A tyrosine on a helix of the target, a GH-E family nuclease from Capnocytophaga, stood out in a site otherwise rich in acidic residues and asparagines. A 71-residue minibinder against this site was edited in a series of variants, each compared with the best design so far, called the baseline. All structures and all effects on binding were computed, and none was measured.

Target sequence: MDLLGLTRGKRVKDLPKNLQRRPKWRKETKDYLYENSEKTEDGKYISAKTGNPIEPGDEIIGHQNQSWREYQEATENQNKTRREVIDDYNDLSNLGFEDKRESSSDGGKYRGYEH

Starting binder sequence: MSELEELEEEIEELVKELKKYIKDKKDRKKVEFVLENFERIKRKKTPKEQKKRGYKRDIKFLKKLLKKAKQ

Modelled complex:
């Protein structure tokens, strides 16, 4: 059984078509975050995940509440249109900067958060 | 009135004021983008503290644009 909580994720090909491809960030989403995300006094972005300063160039956009994989697997998202999926992906309240060096260390490969 | 509702009202008022003063086409598009996102977020079950952080960021941005638009 593929019940949630049985430790086996769905394969991408078994997902609804609208959930198969990871969306791209809209330009407006990226611009907003670079212009408006919290910085230290010396101009470094602050990791929304850890609260630590991020060295310039290491900031990446991350989903703060629900990763893309968690989104793909959540029951409430299975009937969404592609437009709704893209809108949710770009949900500003769920986005903040993360440090790419910290994100790659937790066993998940860091890919596709920014295009 | 809750803190979330206060923040939501502040966003709505800032957008109303921005519509009066904003002339720059690029800035107008930025306000529209934030407003569209805000309207979707209001209806979501996103955790309250996450909404508050996002709304505070939006308010700071909208105030900056309003100050610019009034110059």
């Amino acid at each position: 059984m593929d019940l949630l909580g049985l430790t086996r994720g769905k394969r991408v090909k078994d997902l609804p078509k609208n959930l198969q491809r990871r969306p791209k960030w809209r330009k407006e989403t990226k611009d907003y975050l670079y212009e408006n995300s919290e910085k230290t006094e010396d101009g470094k972005y602050i990791s929304a995940k850890t609260g630590n300063p991020i060295e310039p160039g290491d900031e990446i956009i991350g989903h703060q509440n629900q990763s893309w994989r968690e989104y793909q697997e959540a029951t409430e998202n299975q009937n969404k249109t592609r437009r709704e999926v893209i809108d949710d992906y770009n949900d500003l309240s769920n986005l903040g900067f993360e440090d790419k060096r910290e994100s790659s260390s937790d066993g998940g490969k860091y890919r596709g958060y920014e295009h | 009135m809750s803190e979330l509702e206060e923040l939501e009202e502040e966003i709505e008022e800032l957008v109303k004021e921005l519509k009066k003063y904003i002339k720059d086409k690029k800035d107008r598009k930025k306000v529209e983008f934030v407003l569209e996102n805000f309207e979707r977020i209001k209806r979501k079950k996103t955790p309250k503290e996450q909404k508050k952080r996002g709304y505070k960021r939006d308010i700071k941005f909208l105030k900056k644009l309003l100050k610019k638009a009034k110059q």

The starting binder met the target through its second and third helices and the loop between them.

## Variant 1: F33E and K44E

The predicted affinity of the F33E and K44E variant came out far behind the baseline. Binder Phe33, on helix 2, had rested against target Glu28, Thr29 and Leu92, while loop residue Lys44 had formed salt bridges with target Asp88 and Asp91. The variant could not be placed reliably on the target. Both glutamates probably faced repulsion from this acidic surface, but their effects were not separated.

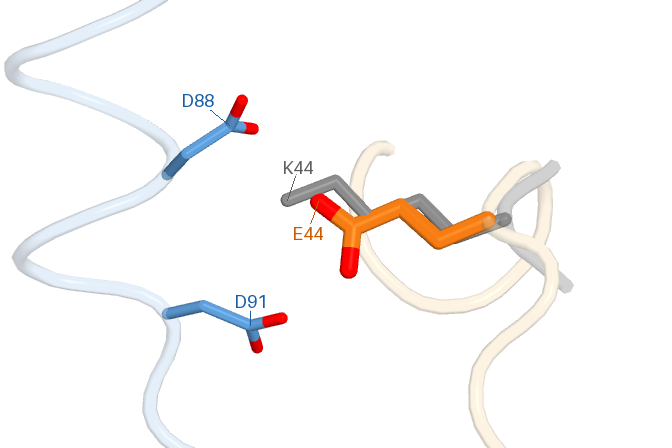
K44E overlaid on the baseline pose, with the old side chain gray, the new one orange and target Asp88 and Asp91 blue. Only one of the repeated predictions is pictured each time, with dashes for its possible hydrogen bonds; the text follows the consensus of the predictions, so the two can differ.

## Variant 2: D58G

For D58G, predicted binding was down. Binder Asp58, on helix 3, had hydrogen-bonded to target Tyr32 through both side chain and backbone, and glycine kept only the backbone bond. That loss, perhaps with glycine's tendency to loosen helices, could account for the decline.

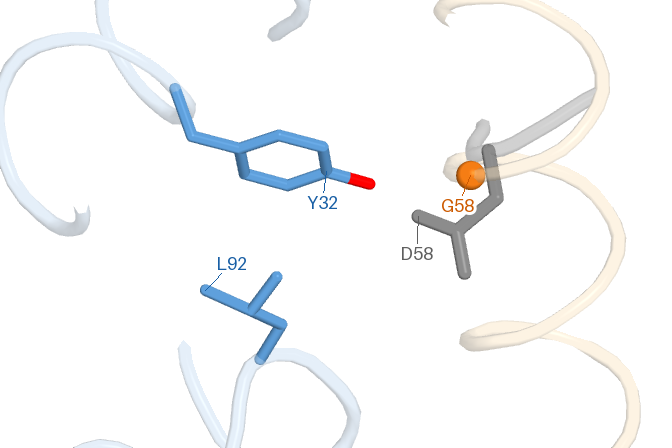
D58G beside target Tyr32 and Leu92.

## Variant 3: F33S and R57M

Carrying F33S and R57M, the binder formed a much weaker modelled interaction than the baseline. Binder Arg57, on helix 3, had lain against target Tyr32 and Asn36 and hydrogen-bonded to the backbone of Leu92 and Leu95. Methionine cannot donate those bonds, and serine offers little of Phe33's nonpolar surface. No dependable pose emerged, and either edit may have been responsible.

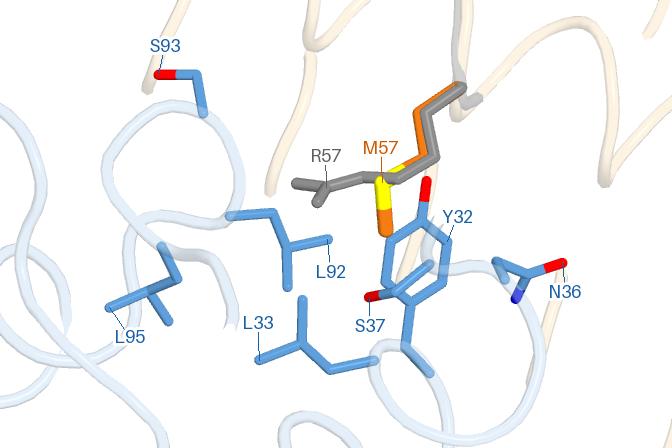
R57M overlaid on the baseline pose, near target Tyr32, Asn36, Leu92 and Leu95.

## Variant 4: K30R and G54M

Together, K30R and G54M appeared strongly unfavorable to predicted binding. On helix 2, arginine preserved Lys30's salt bridge with target Glu35. On helix 3, Gly54 had only grazed target Tyr32, whereas methionine pressed against Leu92 and Ser93. Binder Arg40 lost its salt bridge to target Asp87, and hydrogen bonds to target Asn94 and Leu95 disappeared, suggesting that added bulk disturbed the fit.

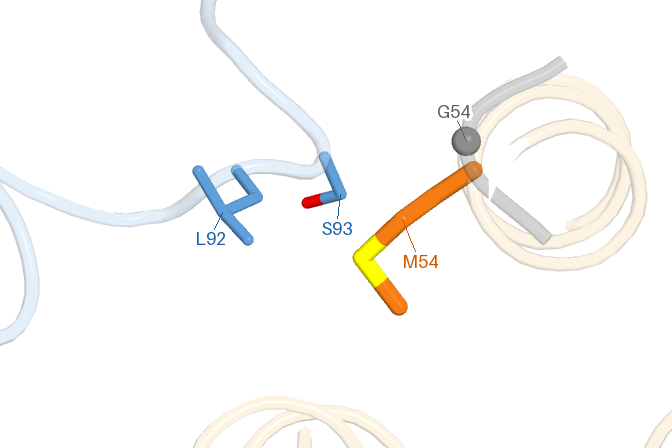
G54M beside target Leu92 and Ser93.

## Variant 5: N37R

Set against the baseline, the computed affinity of the N37R variant fell far behind. Binder Asn37, on helix 2, had sat against target Leu92, and the variant had no trustworthy placement. Although a positive charge might seem suited to an acidic site, arginine was possibly too large here.

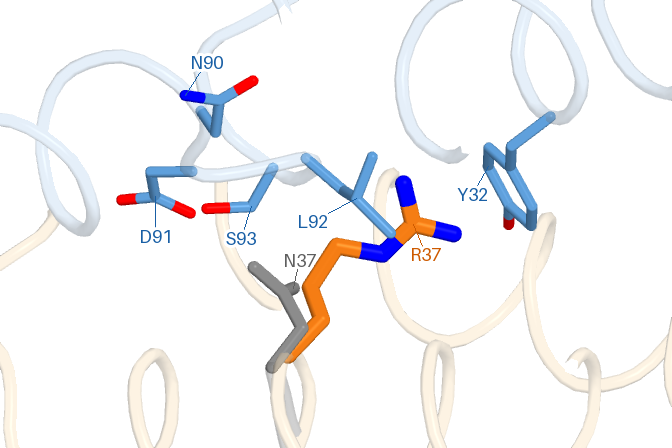
N37R overlaid on the baseline pose, near target Tyr32, Asp91 and Leu92.

## Variant 6: F33L

With F33L, predicted binding was sharply down. The binder's ring had covered target Glu28, Thr29 and Leu92, and with leucine the binding mode became uncertain. This single edit suggested that hydrophobicity alone was insufficient and that the patch favored a broad, flat side chain.

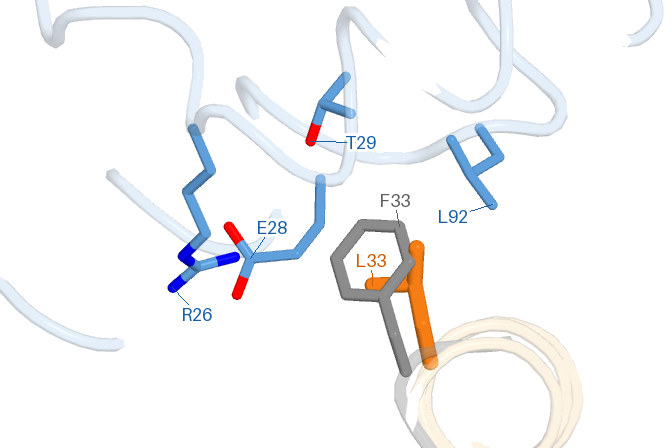
F33L beside target Arg26, Glu28, Thr29 and Leu92.

## Variant 7: I41H and P47N

With I41H and P47N, the binder was predicted to hold the target far more weakly than the baseline did. Binder Ile41, on helix 2, had contacted target Asp91 and Ser93; histidine kept to Ser93 and hydrogen-bonded to it. In the loop, Pro47 had leaned on target Asn65, while asparagine found no lasting partner. Lost packing or a more flexible loop may have outweighed the added hydrogen bonding.

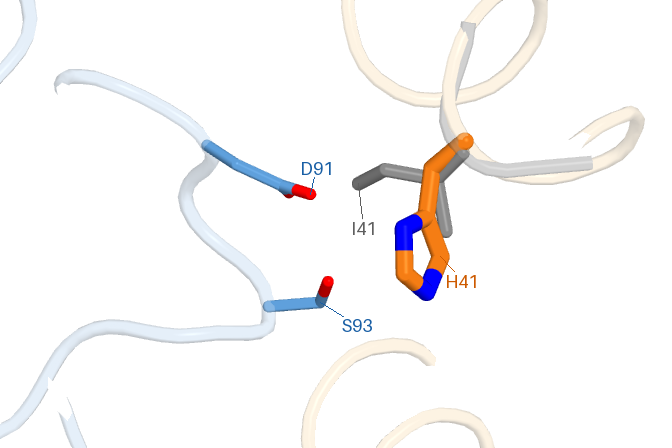
I41H beside target Asp91 and Ser93.

## Variant 8: K30M and R57S

Placed in the baseline, K30M and R57S seemed favorable to modelled binding. Binder Met30 traded lysine's salt bridge with target Glu35 for packing against Glu28, Asp31 and Tyr32. Binder Ser57 gave up arginine's bonds to the target backbone at Leu92 and Leu95, instead hydrogen-bonding to Tyr32 and Asn36 through side chain and backbone. A closer fit around the tyrosine was a plausible cause, though neither edit was tested alone. Both were carried into the new baseline.

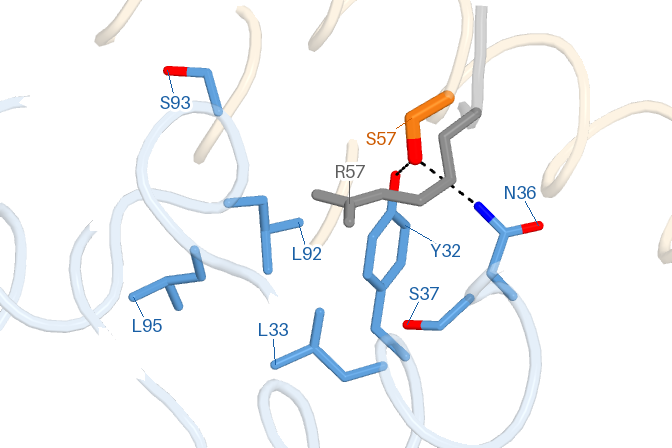
R57S near target Tyr32, Asn36, Leu92 and Leu95.

## Variant 9: K29L and F33L

The expected affinity of the K29L and F33L variant trailed the new baseline by a wide margin. Binder Lys29, on helix 2, had formed a salt bridge with target Glu28, which leucine cannot make, and no reliable complex was obtained. Given the earlier F33L result, losing the ring may have been enough.

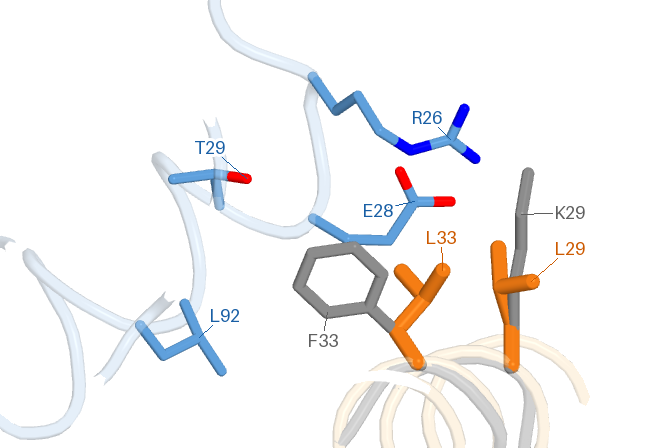
F33L and K29L overlaid on the baseline pose, near target Arg26, Glu28, Thr29 and Leu92.

## Variant 10: Q50E

The prediction for Q50E was reduced binding. Binder Gln50, on helix 3, had hydrogen-bonded to target Asn65 and Ser93 and also touched Asn94. Glutamate retained only packing with Asn65, and binder Arg40 lost its salt bridge to target Asp87. This region probably suited a neutral amide, which can donate as well as accept hydrogen bonds.

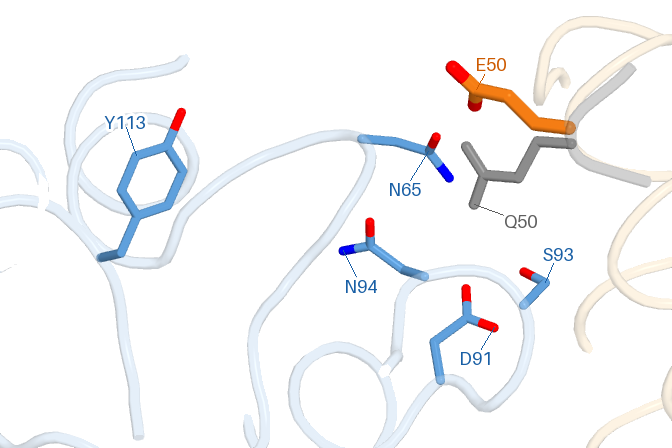
Q50E near target Asn65, Asp91, Ser93 and Asn94.

## Variant 11: I41N

Carrying I41N, the binder formed a predicted interaction that roughly matched the baseline's. Isoleucine's packing against target Asp91 gave way to a hydrogen bond with the same residue, apparently an even exchange. The edit was not kept.

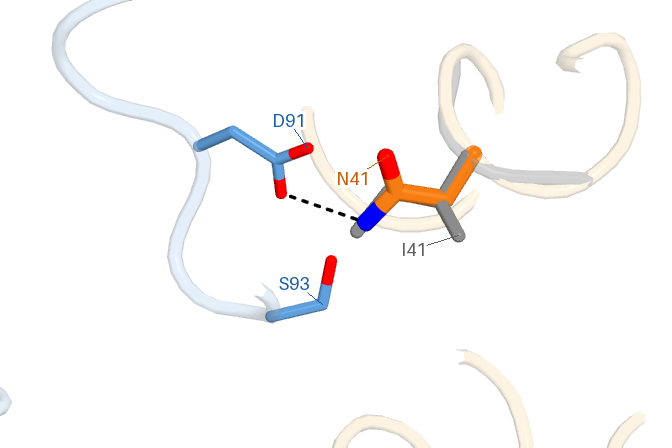
I41N beside target Asp91 and Ser93.

## Variant 12: I11V

I11V seemed largely inconsequential for computed binding. The position lay on binder helix 1, where neither isoleucine nor valine made persistent contact with the target. The baseline retained Ile11.

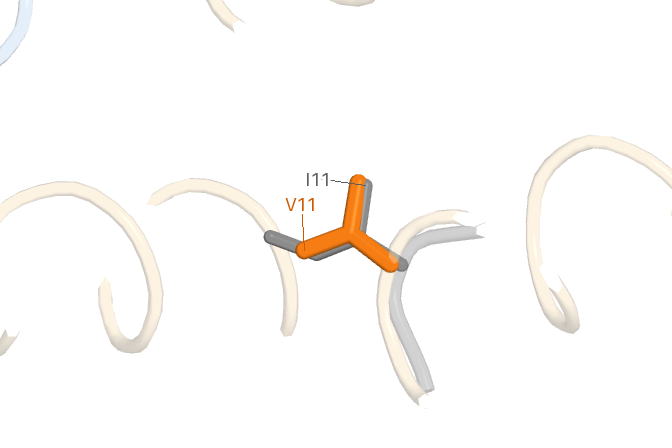
I11V, with no target residue close enough to be drawn.

## Variant 13: K60Q

The modelled affinity of the K60Q variant came out about even with the baseline. Binder Lys60, on helix 3, had hydrogen-bonded to the backbone of target Asn36. Glutamine preserved that bond and also engaged the Asn36 side chain, without evident benefit, so Lys60 stayed.

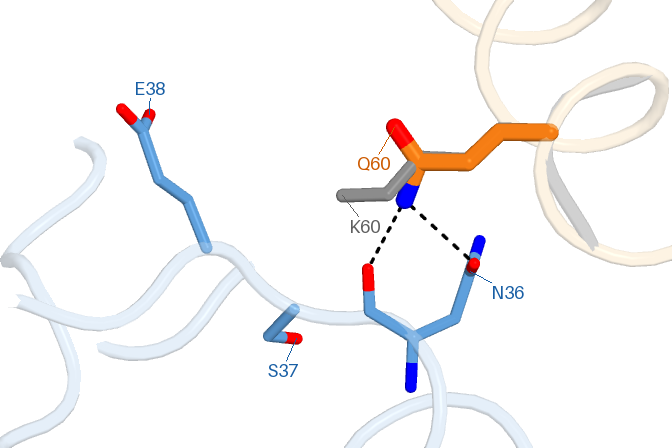
K60Q beside target Asn36, Ser37 and Glu38.

## Variant 14: I41V

For I41V, predicted binding was up. Binder Ile41 had rested on target Asp91, whereas valine only brushed Asp91 and Ser93. Binder Asn37 gained a hydrogen bond to target Asp91, while binder Gln50 lost its packing against Asn65. The shorter side chain may have allowed Asn37 a closer approach. I41V joined K30M and R57S in the baseline.

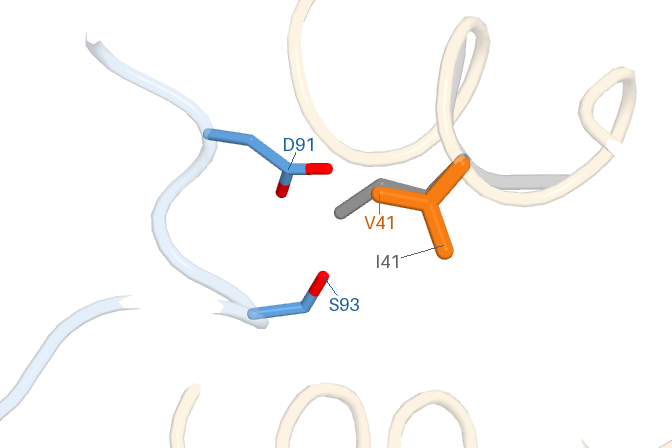
I41V beside target Asp91 and Ser93.

## Variant 15: M30Y and S57R

Bearing M30Y and S57R, the binder made a far weaker computed interaction than the baseline. Binder Tyr30 kept methionine's packing partners and added hydrogen bonds to target Glu35 and the Tyr32 backbone. Arg57 again reached the target backbone at Leu92 and Leu95, giving up serine's bonds to Tyr32 and Asn36. Binder Lys26 lost a salt bridge with target Glu35, and binder Gln50 its hydrogen bond to Ser93. These losses apparently outweighed the gains, though neither edit was isolated.

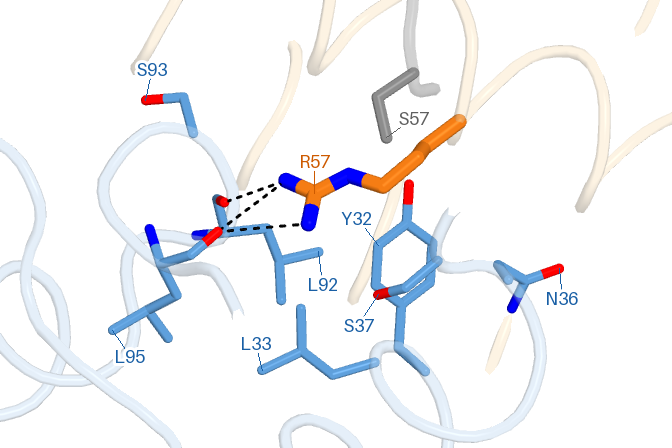
S57R near target Tyr32, Asn36, Leu92 and Leu95.

## Variant 16: K60R and F61R

K60R with F61R appeared highly unfavorable to predicted binding. Binder Arg60 lost lysine's hold on target Asn36. Its neighbor Phe61 had lain against target Tyr32 and Asn36; Arg61 kept these partners, extended to Leu33 and Ser37, and bonded to the backbone of Leu92 and Leu95. The binder shifted, costing Met30 its contact with target Glu28 and Asn37 its bond to target Asp91. Accommodating the arginines may have pulled the interface out of alignment.

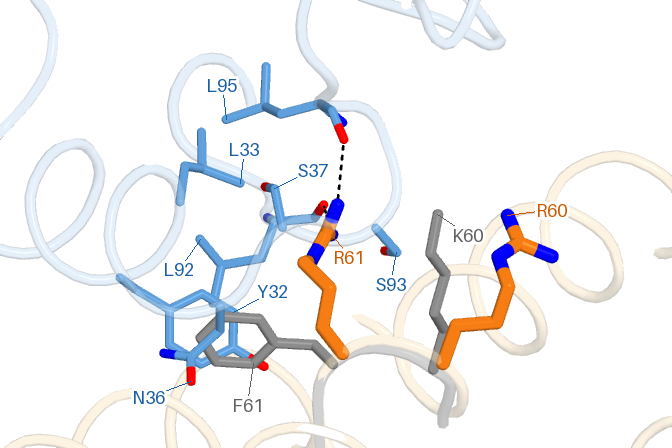
F61R and K60R with the old binder overlaid on the new pose, near target Tyr32, Asn36, Leu92 and Leu95.

## Variant 17: V41I and S57R

The predicted affinity of the V41I and S57R variant came out far behind the baseline. Binder Ile41 again pressed on target Asp91 and Ser93, and the bond from binder Asn37 to Asp91 vanished. Arg57 once more exchanged serine's hydrogen bonds for those to the target backbone at Leu92 and Leu95. Both variants that restored this arginine fared badly, which implicated it, although each carried another edit.

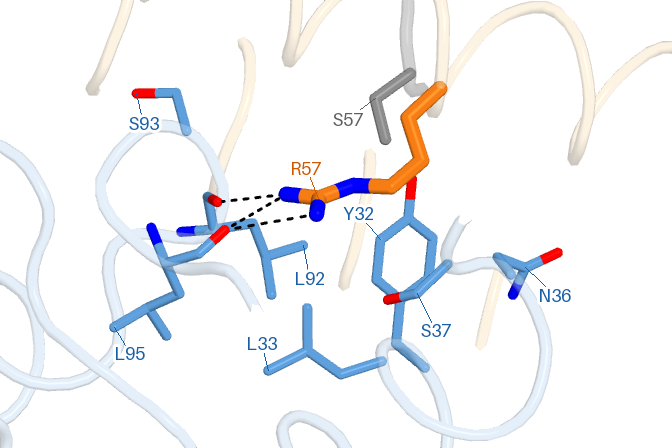
S57R among target Tyr32, Leu33, Asn36, Leu92 and Leu95.

## The resulting design

The best design was variant 14, carrying K30M, I41V and R57S. It was predicted to bind far better than the starting design, with a confidently modelled interface.

Final binder sequence: MSELEELEEEIEELVKELKKYIKDKKDRKMVEFVLENFERVKRKKTPKEQKKRGYKSDIKFLKKLLKKAKQ

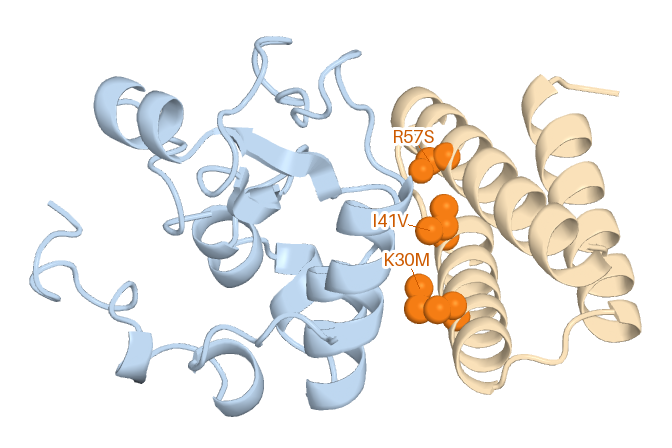
The final complex, with the target pale blue, the binder pale orange and the side chains changed by K30M, I41V and R57S as orange spheres.

The predictions favored a binder that surrounded target Tyr32 with nonpolar side chains (Met30, Val34 and Phe61) and short hydrogen-bonding ones (Ser57 and Asp58), with Met30 and Ser57 supported only as a pair. They also favored aromatic Phe33 over target Glu28, Thr29 and Leu92, neutral Gln50 by target Asn65 and Ser93, and compact Asn37 and Val41 near target Asp91. Binder Arg40 and Lys44 supplied positive charge opposite target Asp87, Asp88 and Asp91, though neither was tested alone. Binder position 11 tolerated valine, and position 60 glutamine.

The predictions disfavored replacing the binder's ring at 33, removing the side chain at 58, or introducing an acid at 50 or arginine at 37. Combined edits also cast doubt on an acid at 44, bulk at 54 and arginine at 57 or 61, where new local contacts came with losses elsewhere for the larger side chains.